Designing a helical minibinder against an actinomycete ester cyclase

This site on an ester cyclase from Actinomycetes poses a problem of mixed chemistry: a binder must cover nonpolar strands and a short stretch of helix while accommodating the acidic side chains and backbone groups around them. Nothing here is measured in the laboratory; all structures and effects on binding are computed predictions.

Target sequence: MSEANITAVRRLTQVGFVGGEIDVVDEVVADECIDHDPMPGQGQGREGQRHTCQMVVNGLSNRSTLRDEFLAVGDTVIENWVFQGTHTGEFLGVPATGKQLQVRGIEIWRLANGKIVERWGVVDAAGVMEQLAS

Starting binder sequence: MSEEEIILKTMKKILRQMYRNAKKLVKLIKKTNNPELKRLMEMLLAIGIAHIEHLERLIRELAPEIGDFDFDFDGLSLEDIFRLLRR

The two are predicted to dock like this:
Amino acid sequence: MSEANITAVRRLTQVGFVGGEIDVVDEVVADECIDHDPMPGQGQGREGQRHTCQMVVNGLSNRSTLRDEFLAVGDTVIENWVFQGTHTGEFLGVPATGKQLQVRGIEIWRLANGKIVERWGVVDAAGVMEQLAS
Amino acid sequence: MSEEEIILKTMKKILRQMYRNAKKLVKLIKKTNNPELKRLMEMLLAIGIAHIEHLERLIRELAPEIGDFDFDFDGLSLEDIFRLLRR
């Protein structure tokens, strides 16, 4: 149960967001997933997570994980992450700058029947904007 | 620590990061000369404030004994930050 839950979240983040296989959301995210803290321009549901994954993949190239820590707690997975990429497309509304970016966040993912059904989280968007403005 | 306590602790960490984001965005908005980047930062700040308000309500529902939150925005209230966004 908890190992399977961590595997589902790891697949979303490492295969989807970092790896660029966006259709992983069909495997691990429930259709009506509730996101309490959606990114700018993100919708709800599986398609909301697909949208944000697409933005990351379009906006950052040479993506890699610097840190990705998982903790299973009941039906929930807590994730603390840092990844990096090159700003080669539109990202968070900003046209490509060519800068190297480090992006970090904290997630709470709740799962049911092996799929993500709920999210609370935060990305350090201010840290990204600081990197882009400097 | 119980599962509920771990989740609540994590929600508090998320809320603290949201406050740090808001504080940093306020400072960046004041310093940024690029009008398009400034407007984007203002949008991010408005969204962040909405997330702060939502998560504070949820934490109060889960742990009503903690009372009102008193997070420091470098001397700015949430109302002050909203006023900044309207200028």

The 87-residue binder meets the target with two helices. The first crosses the strands and reaches the helix bearing target Ala126, Met129 and Glu130, while the second lies mainly against loops. Mutations are always in the binder, and the partners they touch belong to the target. Each variant is built from, and compared with, the best design so far.

The first variant changes leucine 37 to arginine in the second helix, where the leucine grazes target Val94, Met129 and Ala133. It ranks far lower. The binder adopts a different pose, with Arg37 pairing with Asp75 and resting on Trp120, close to the like-charged Arg110. The new salt bridge thus comes at the expense of the original arrangement, and the starting design stays.

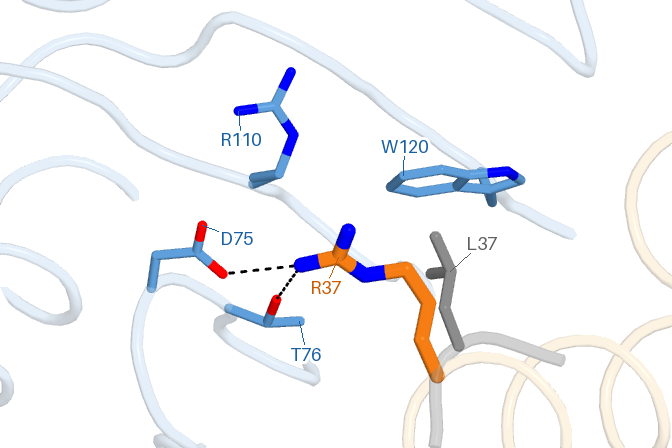
Leucine 37 to arginine near target Asp75, Arg110 and Trp120, with the old binder overlaid on the new pose; old side chains are gray, new ones orange and target residues blue. Each close-up shows one of several predicted models, with close polar atoms joined by dashes; only those that persist from model to model count as bonds in the text.

Next, leucine 25 to tyrosine is paired with histidine 54 to arginine. The leucine sits against target Ala126, and the histidine against His36. Predicted binding is greatly reduced, and no reliable pose emerges. Both replacements are larger and could crowd their partners, but this variant cannot separate them.

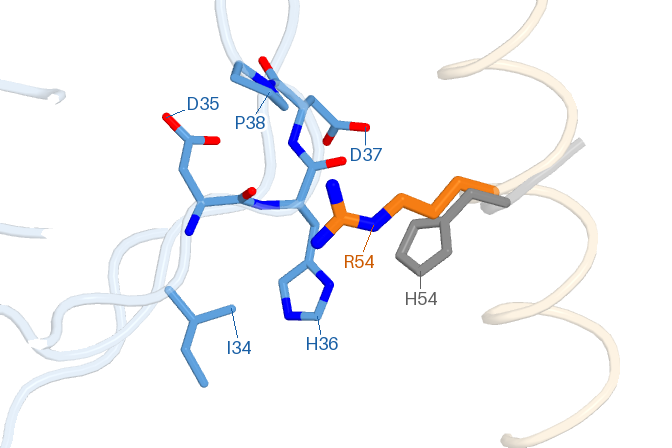
Histidine 54 to arginine near target His36, overlaid on the earlier pose.

Another variant combines glutamate 3 to lysine with leucine 44 to tyrosine. Glu3 touches target Val73 and hydrogen-bonds to the Gly74 backbone, while Leu44 lies on Pro40 and Met129. The modelled interface improves, and both mutations are carried forward. Lys3 keeps Val73 and forms a salt bridge with Asp75. Tyr44 retains the leucine's partners, adds Leu92 and Ala125, and hydrogen-bonds to the Leu92 backbone, although binder Ile7 loses Val73. Better charge matching and a ring with a polar anchor could each contribute.

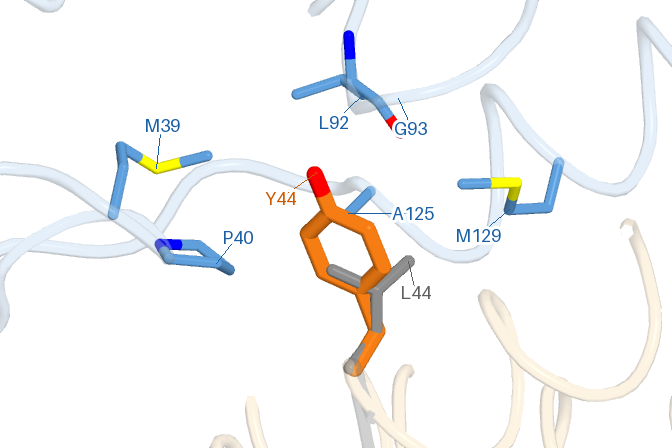
Leucine 44 to tyrosine among target Pro40, Leu92, Ala125 and Met129.

Lysine 24 to glutamine alters a first-helix residue that lies against target Ala126 and forms a salt bridge with Glu130. This variant ranks far lower, with no dependable placement of the binder. Glutamine is polar but neutral, so the lost charge pairing is the likely cause.

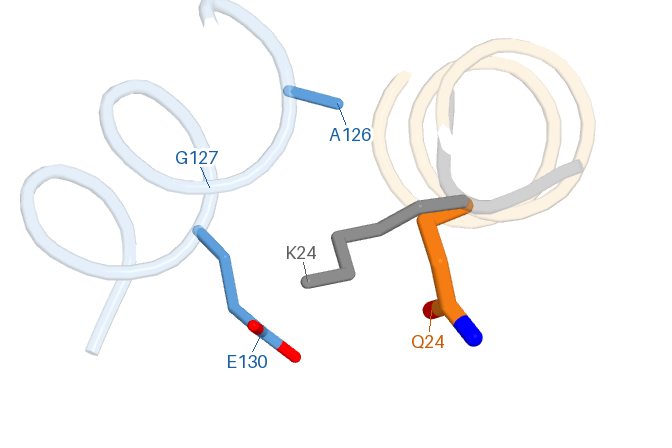
Lysine 24 to glutamine near target Ala126 and Glu130, overlaid on the earlier pose.

Leucine 37 to arginine returns in the updated binder, where the leucine brushes target Val94 and Met129. The mutation is expected to reduce affinity. Arg37 only skims Val94, Thr97 and Leu132, so its charge apparently finds no compensation on this largely nonpolar edge.

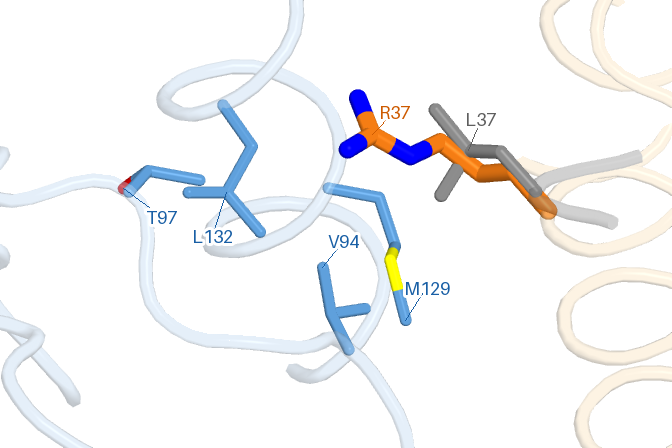
Leucine 37 to arginine near target Val94, Thr97 and Leu132.

Leucine 37 to tyrosine replaces the same light contacts with an aromatic side chain. Predicted binding is essentially unchanged, and leucine stays. The ring settles against target Val94, Met129, Leu132 and Ala133, showing that more contact need not mean a better design.

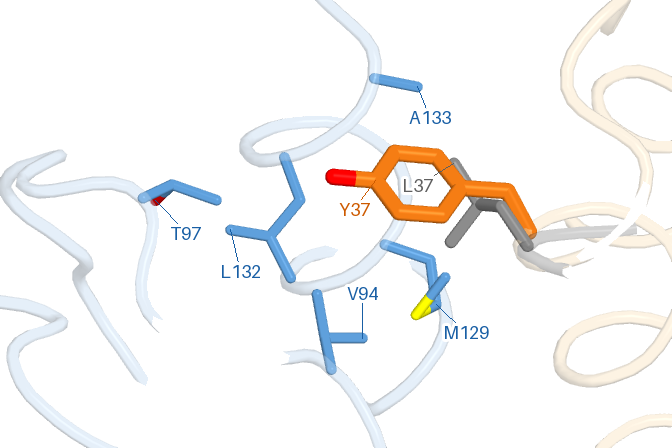
Leucine 37 to tyrosine beside target Val94, Met129, Leu132 and Ala133.

Methionine 18 to proline comes with lysine 24 to histidine. Met18 rests on target Val122, and Lys24 pairs with Glu130. The modelled interface deteriorates sharply, leaving no credible pose. Proline tends to break helices, and histidine is short and mostly neutral, so either could be responsible.

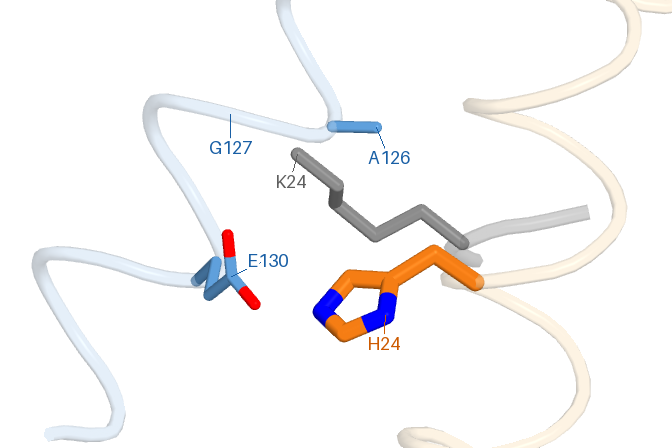
Lysine 24 to histidine near target Ala126 and Glu130, overlaid on the earlier pose.

Isoleucine 14 to tryptophan is combined with lysine 24 to isoleucine. Ile14 nestles among target Ile106, Ile108, Gly121 and Val122, while Lys24 holds its salt bridge. The pair ranks far lower and cannot be placed with confidence. Tryptophan may overfill the space, but the missing charge at position 24 could suffice.

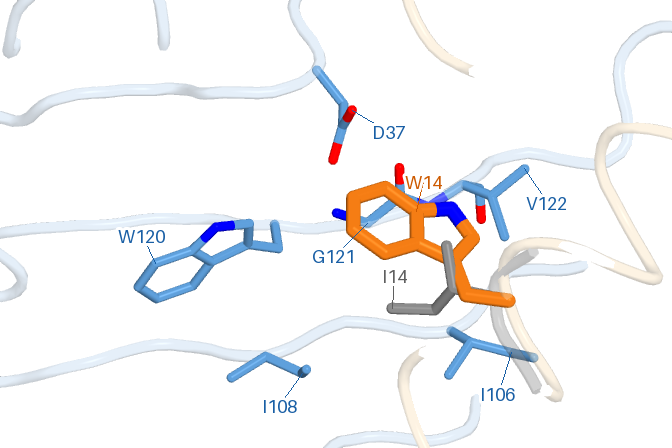
Isoleucine 14 to tryptophan near target Ile106, Ile108 and Val122, overlaid on the earlier pose.

The next variant makes lysine 3 to leucine and leucine 28 to isoleucine. Lys3 contacts target Val73 and Asp75, and Leu28 lies on Met129 and Glu130. Predicted binding is greatly reduced, and the pose is uncertain. Leucine cannot pair with Asp75, and isoleucine branches near the backbone, which may spoil the fit; their shares are unresolved.

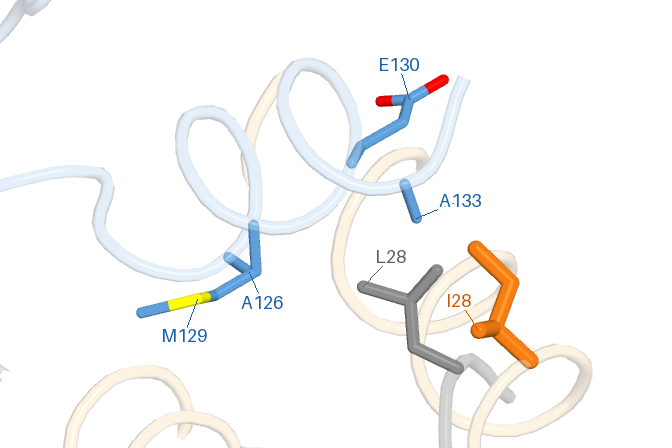
Leucine 28 to isoleucine near target Met129 and Glu130.

Asparagine 21 to valine changes a residue that hydrogen-bonds to the backbone of target Val123 and touches Ala126. A large reduction in affinity is expected, and no convincing pose is found. Valine's side chain cannot make that bond, which probably helps hold the first helix in register.

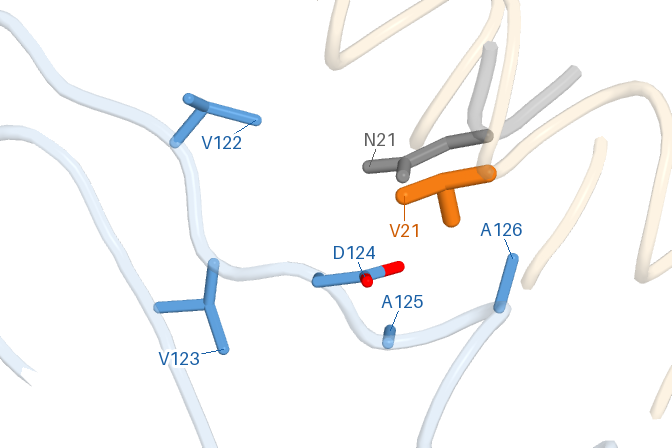
Asparagine 21 to valine near target Val123 and Ala126, overlaid on the earlier pose.

Leucine 25 to tyrosine now appears alone, again replacing a contact with target Ala126. It ranks higher and joins the best design so far. Tyr25 packs against Ala126 and Met129 and hydrogen-bonds to the Ala126 backbone, which plausibly explains the gain. Elsewhere, binder Gln17 gains Asp124, while Met43 loses Pro40 and Tyr44 loses Ala125. Suspicion for the earlier paired result shifts to Arg54, although the binder has since changed at positions 3 and 44.

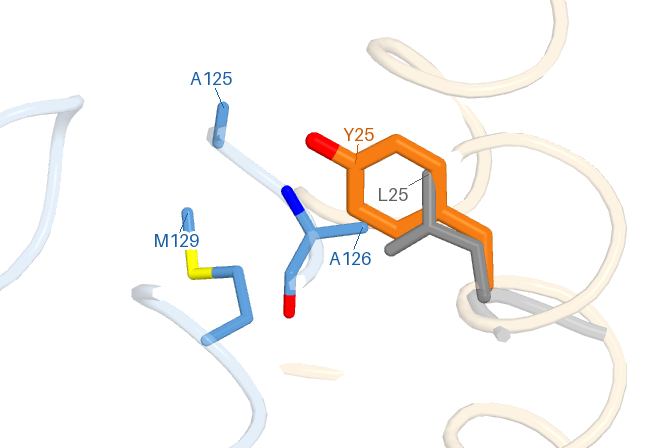
Leucine 25 to tyrosine beside target Ala126 and Met129.

Threonine 10 to alanine shortens a side chain lying on target Ile78 and Ile108. The ranking is about the same, so threonine remains. Alanine reaches both isoleucines, suggesting that the hydroxyl is dispensable.

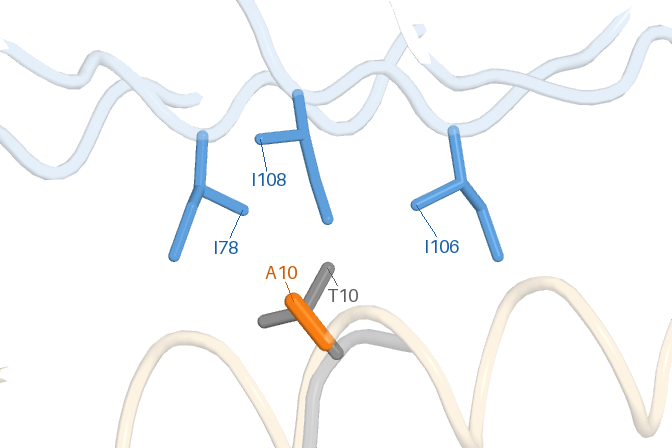
Threonine 10 to alanine against target Ile78 and Ile108.

Threonine 10 to alanine is then joined by lysine 31 to arginine, at a position with no persistent target contact. Predicted binding is again about unchanged, and neither is kept. Ala10 holds the threonine's partners, Arg31 remains unengaged, and binder Tyr44 regains Ala125 without evident benefit.

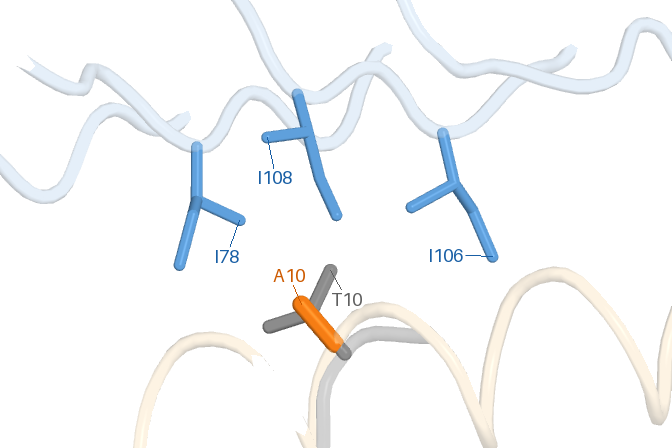
Threonine 10 to alanine, from the paired variant, against target Ile78 and Ile108.

Isoleucine 6 to alanine accompanies lysine 24 to asparagine, altering the contact with target Val73 and the pairing with Glu130. The modelled interface deteriorates severely, with no trustworthy pose. Alanine may weaken the packing, but every replacement of Lys24 has ended this way, which points to its charge.

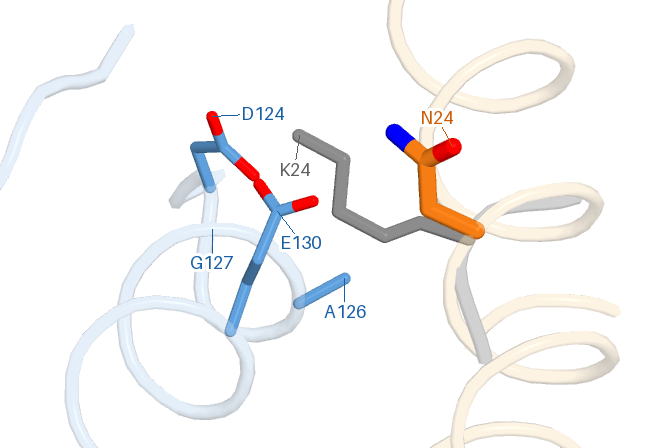
Lysine 24 to asparagine near target Ala126 and Glu130, overlaid on the earlier pose.

In the second helix, leucine 40 to methionine is paired with leucine 58 to valine. These leucines rest on target Gly93 and Trp120, respectively. The variant ranks about level and is not adopted. Met40 still covers Gly93, while Val58 scarcely reaches Trp120, suggesting some latitude at these positions.

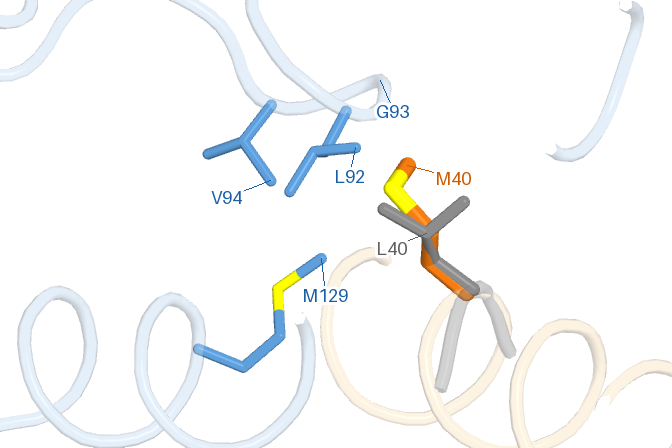
Leucine 40 to methionine beside target Gly93.

Isoleucine 47 to phenylalanine enlarges a residue that sits on target Pro40. The modelled interface holds steady, and isoleucine is retained. Phe47 keeps the contact and binder Met43 regains Pro40, so this loop seems to accept either nonpolar shape.

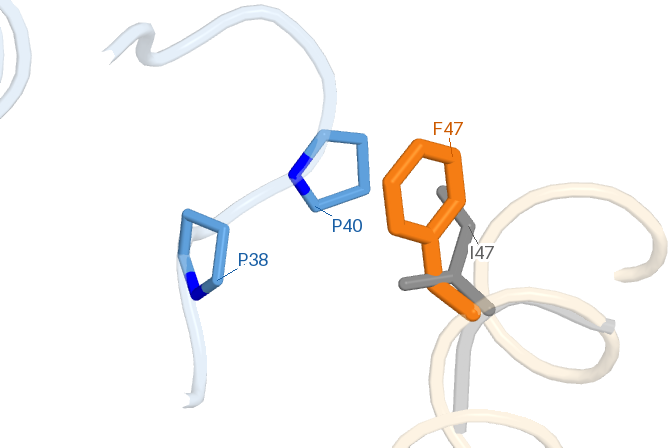
Isoleucine 47 to phenylalanine near target Pro38 and Pro40.

Tyrosine 25 to isoleucine removes the ring that contacts target Ala126 and Met129 and bonds to the Ala126 backbone. Predicted binding is greatly reduced, and the binder has no well-defined pose. The lost bond is probably only part of the reason, since leucine supported a pose without it; isoleucine's branching may also fit poorly.

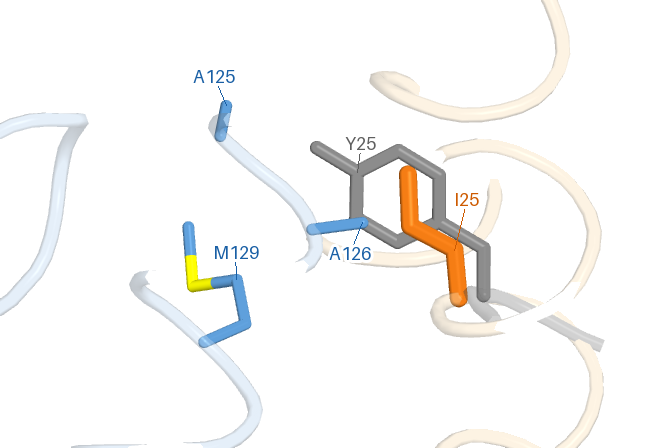
Tyrosine 25 to isoleucine near target Ala126 and Met129, overlaid on the earlier pose.

Leucine 40 to glycine removes the side chain covering target Gly93. This variant ranks lower. Gly40 makes no lasting contact and may also loosen the helix, whereas the methionine tried here preserves the packing.

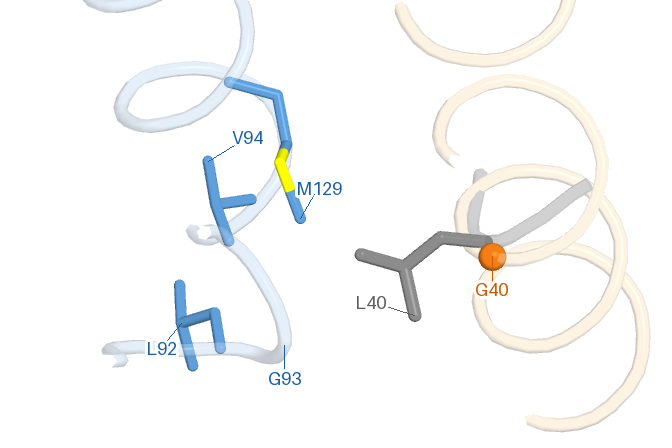
Leucine 40 to glycine near target Gly93.

The best design overall carries glutamate 3 to lysine, leucine 25 to tyrosine and leucine 44 to tyrosine. It ranks higher than the starting binder, and its interface is predicted with confidence.

Final binder sequence: MSKEEIILKTMKKILRQMYRNAKKYVKLIKKTNNPELKRLMEMYLAIGIAHIEHLERLIRELAPEIGDFDFDFDGLSLEDIFRLLRR

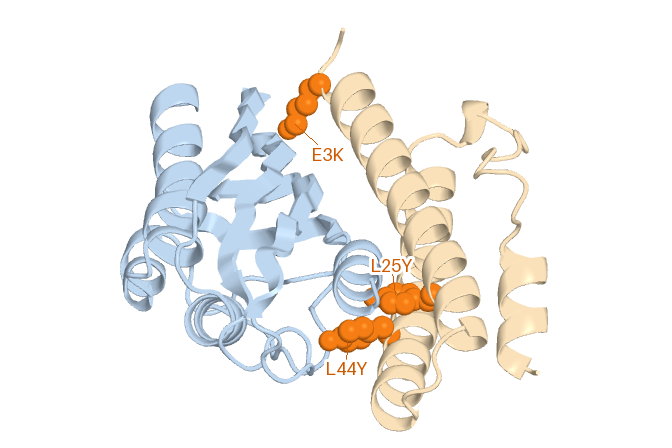
The final complex, with the target pale blue, the binder pale orange and side chains that differ from the start as orange spheres.

For this target, the predictions favor nonpolar packing held in place by specific polar contacts. The clearest preferences are binder Lys24 opposite target Glu130, Asn21 at the Val123 backbone, and Tyr25 at Ala126 and Met129. Lys3 near target Asp75 and Tyr44 at the Leu92 backbone are favored together, their separate contributions unknown. Binder Ile14, Met18 and Leu28 supply packing worth preserving, though they are mutated only in pairs.

Binder positions 10, 37, 40, 47 and 58 tolerate some variation among uncharged side chains without predicted gain. The predictions argue against removing the charge at 24, valine at 21, isoleucine at 25, arginine at 37 and glycine at 40, and less certainly against proline at 18, tryptophan at 14 and arginine at 54.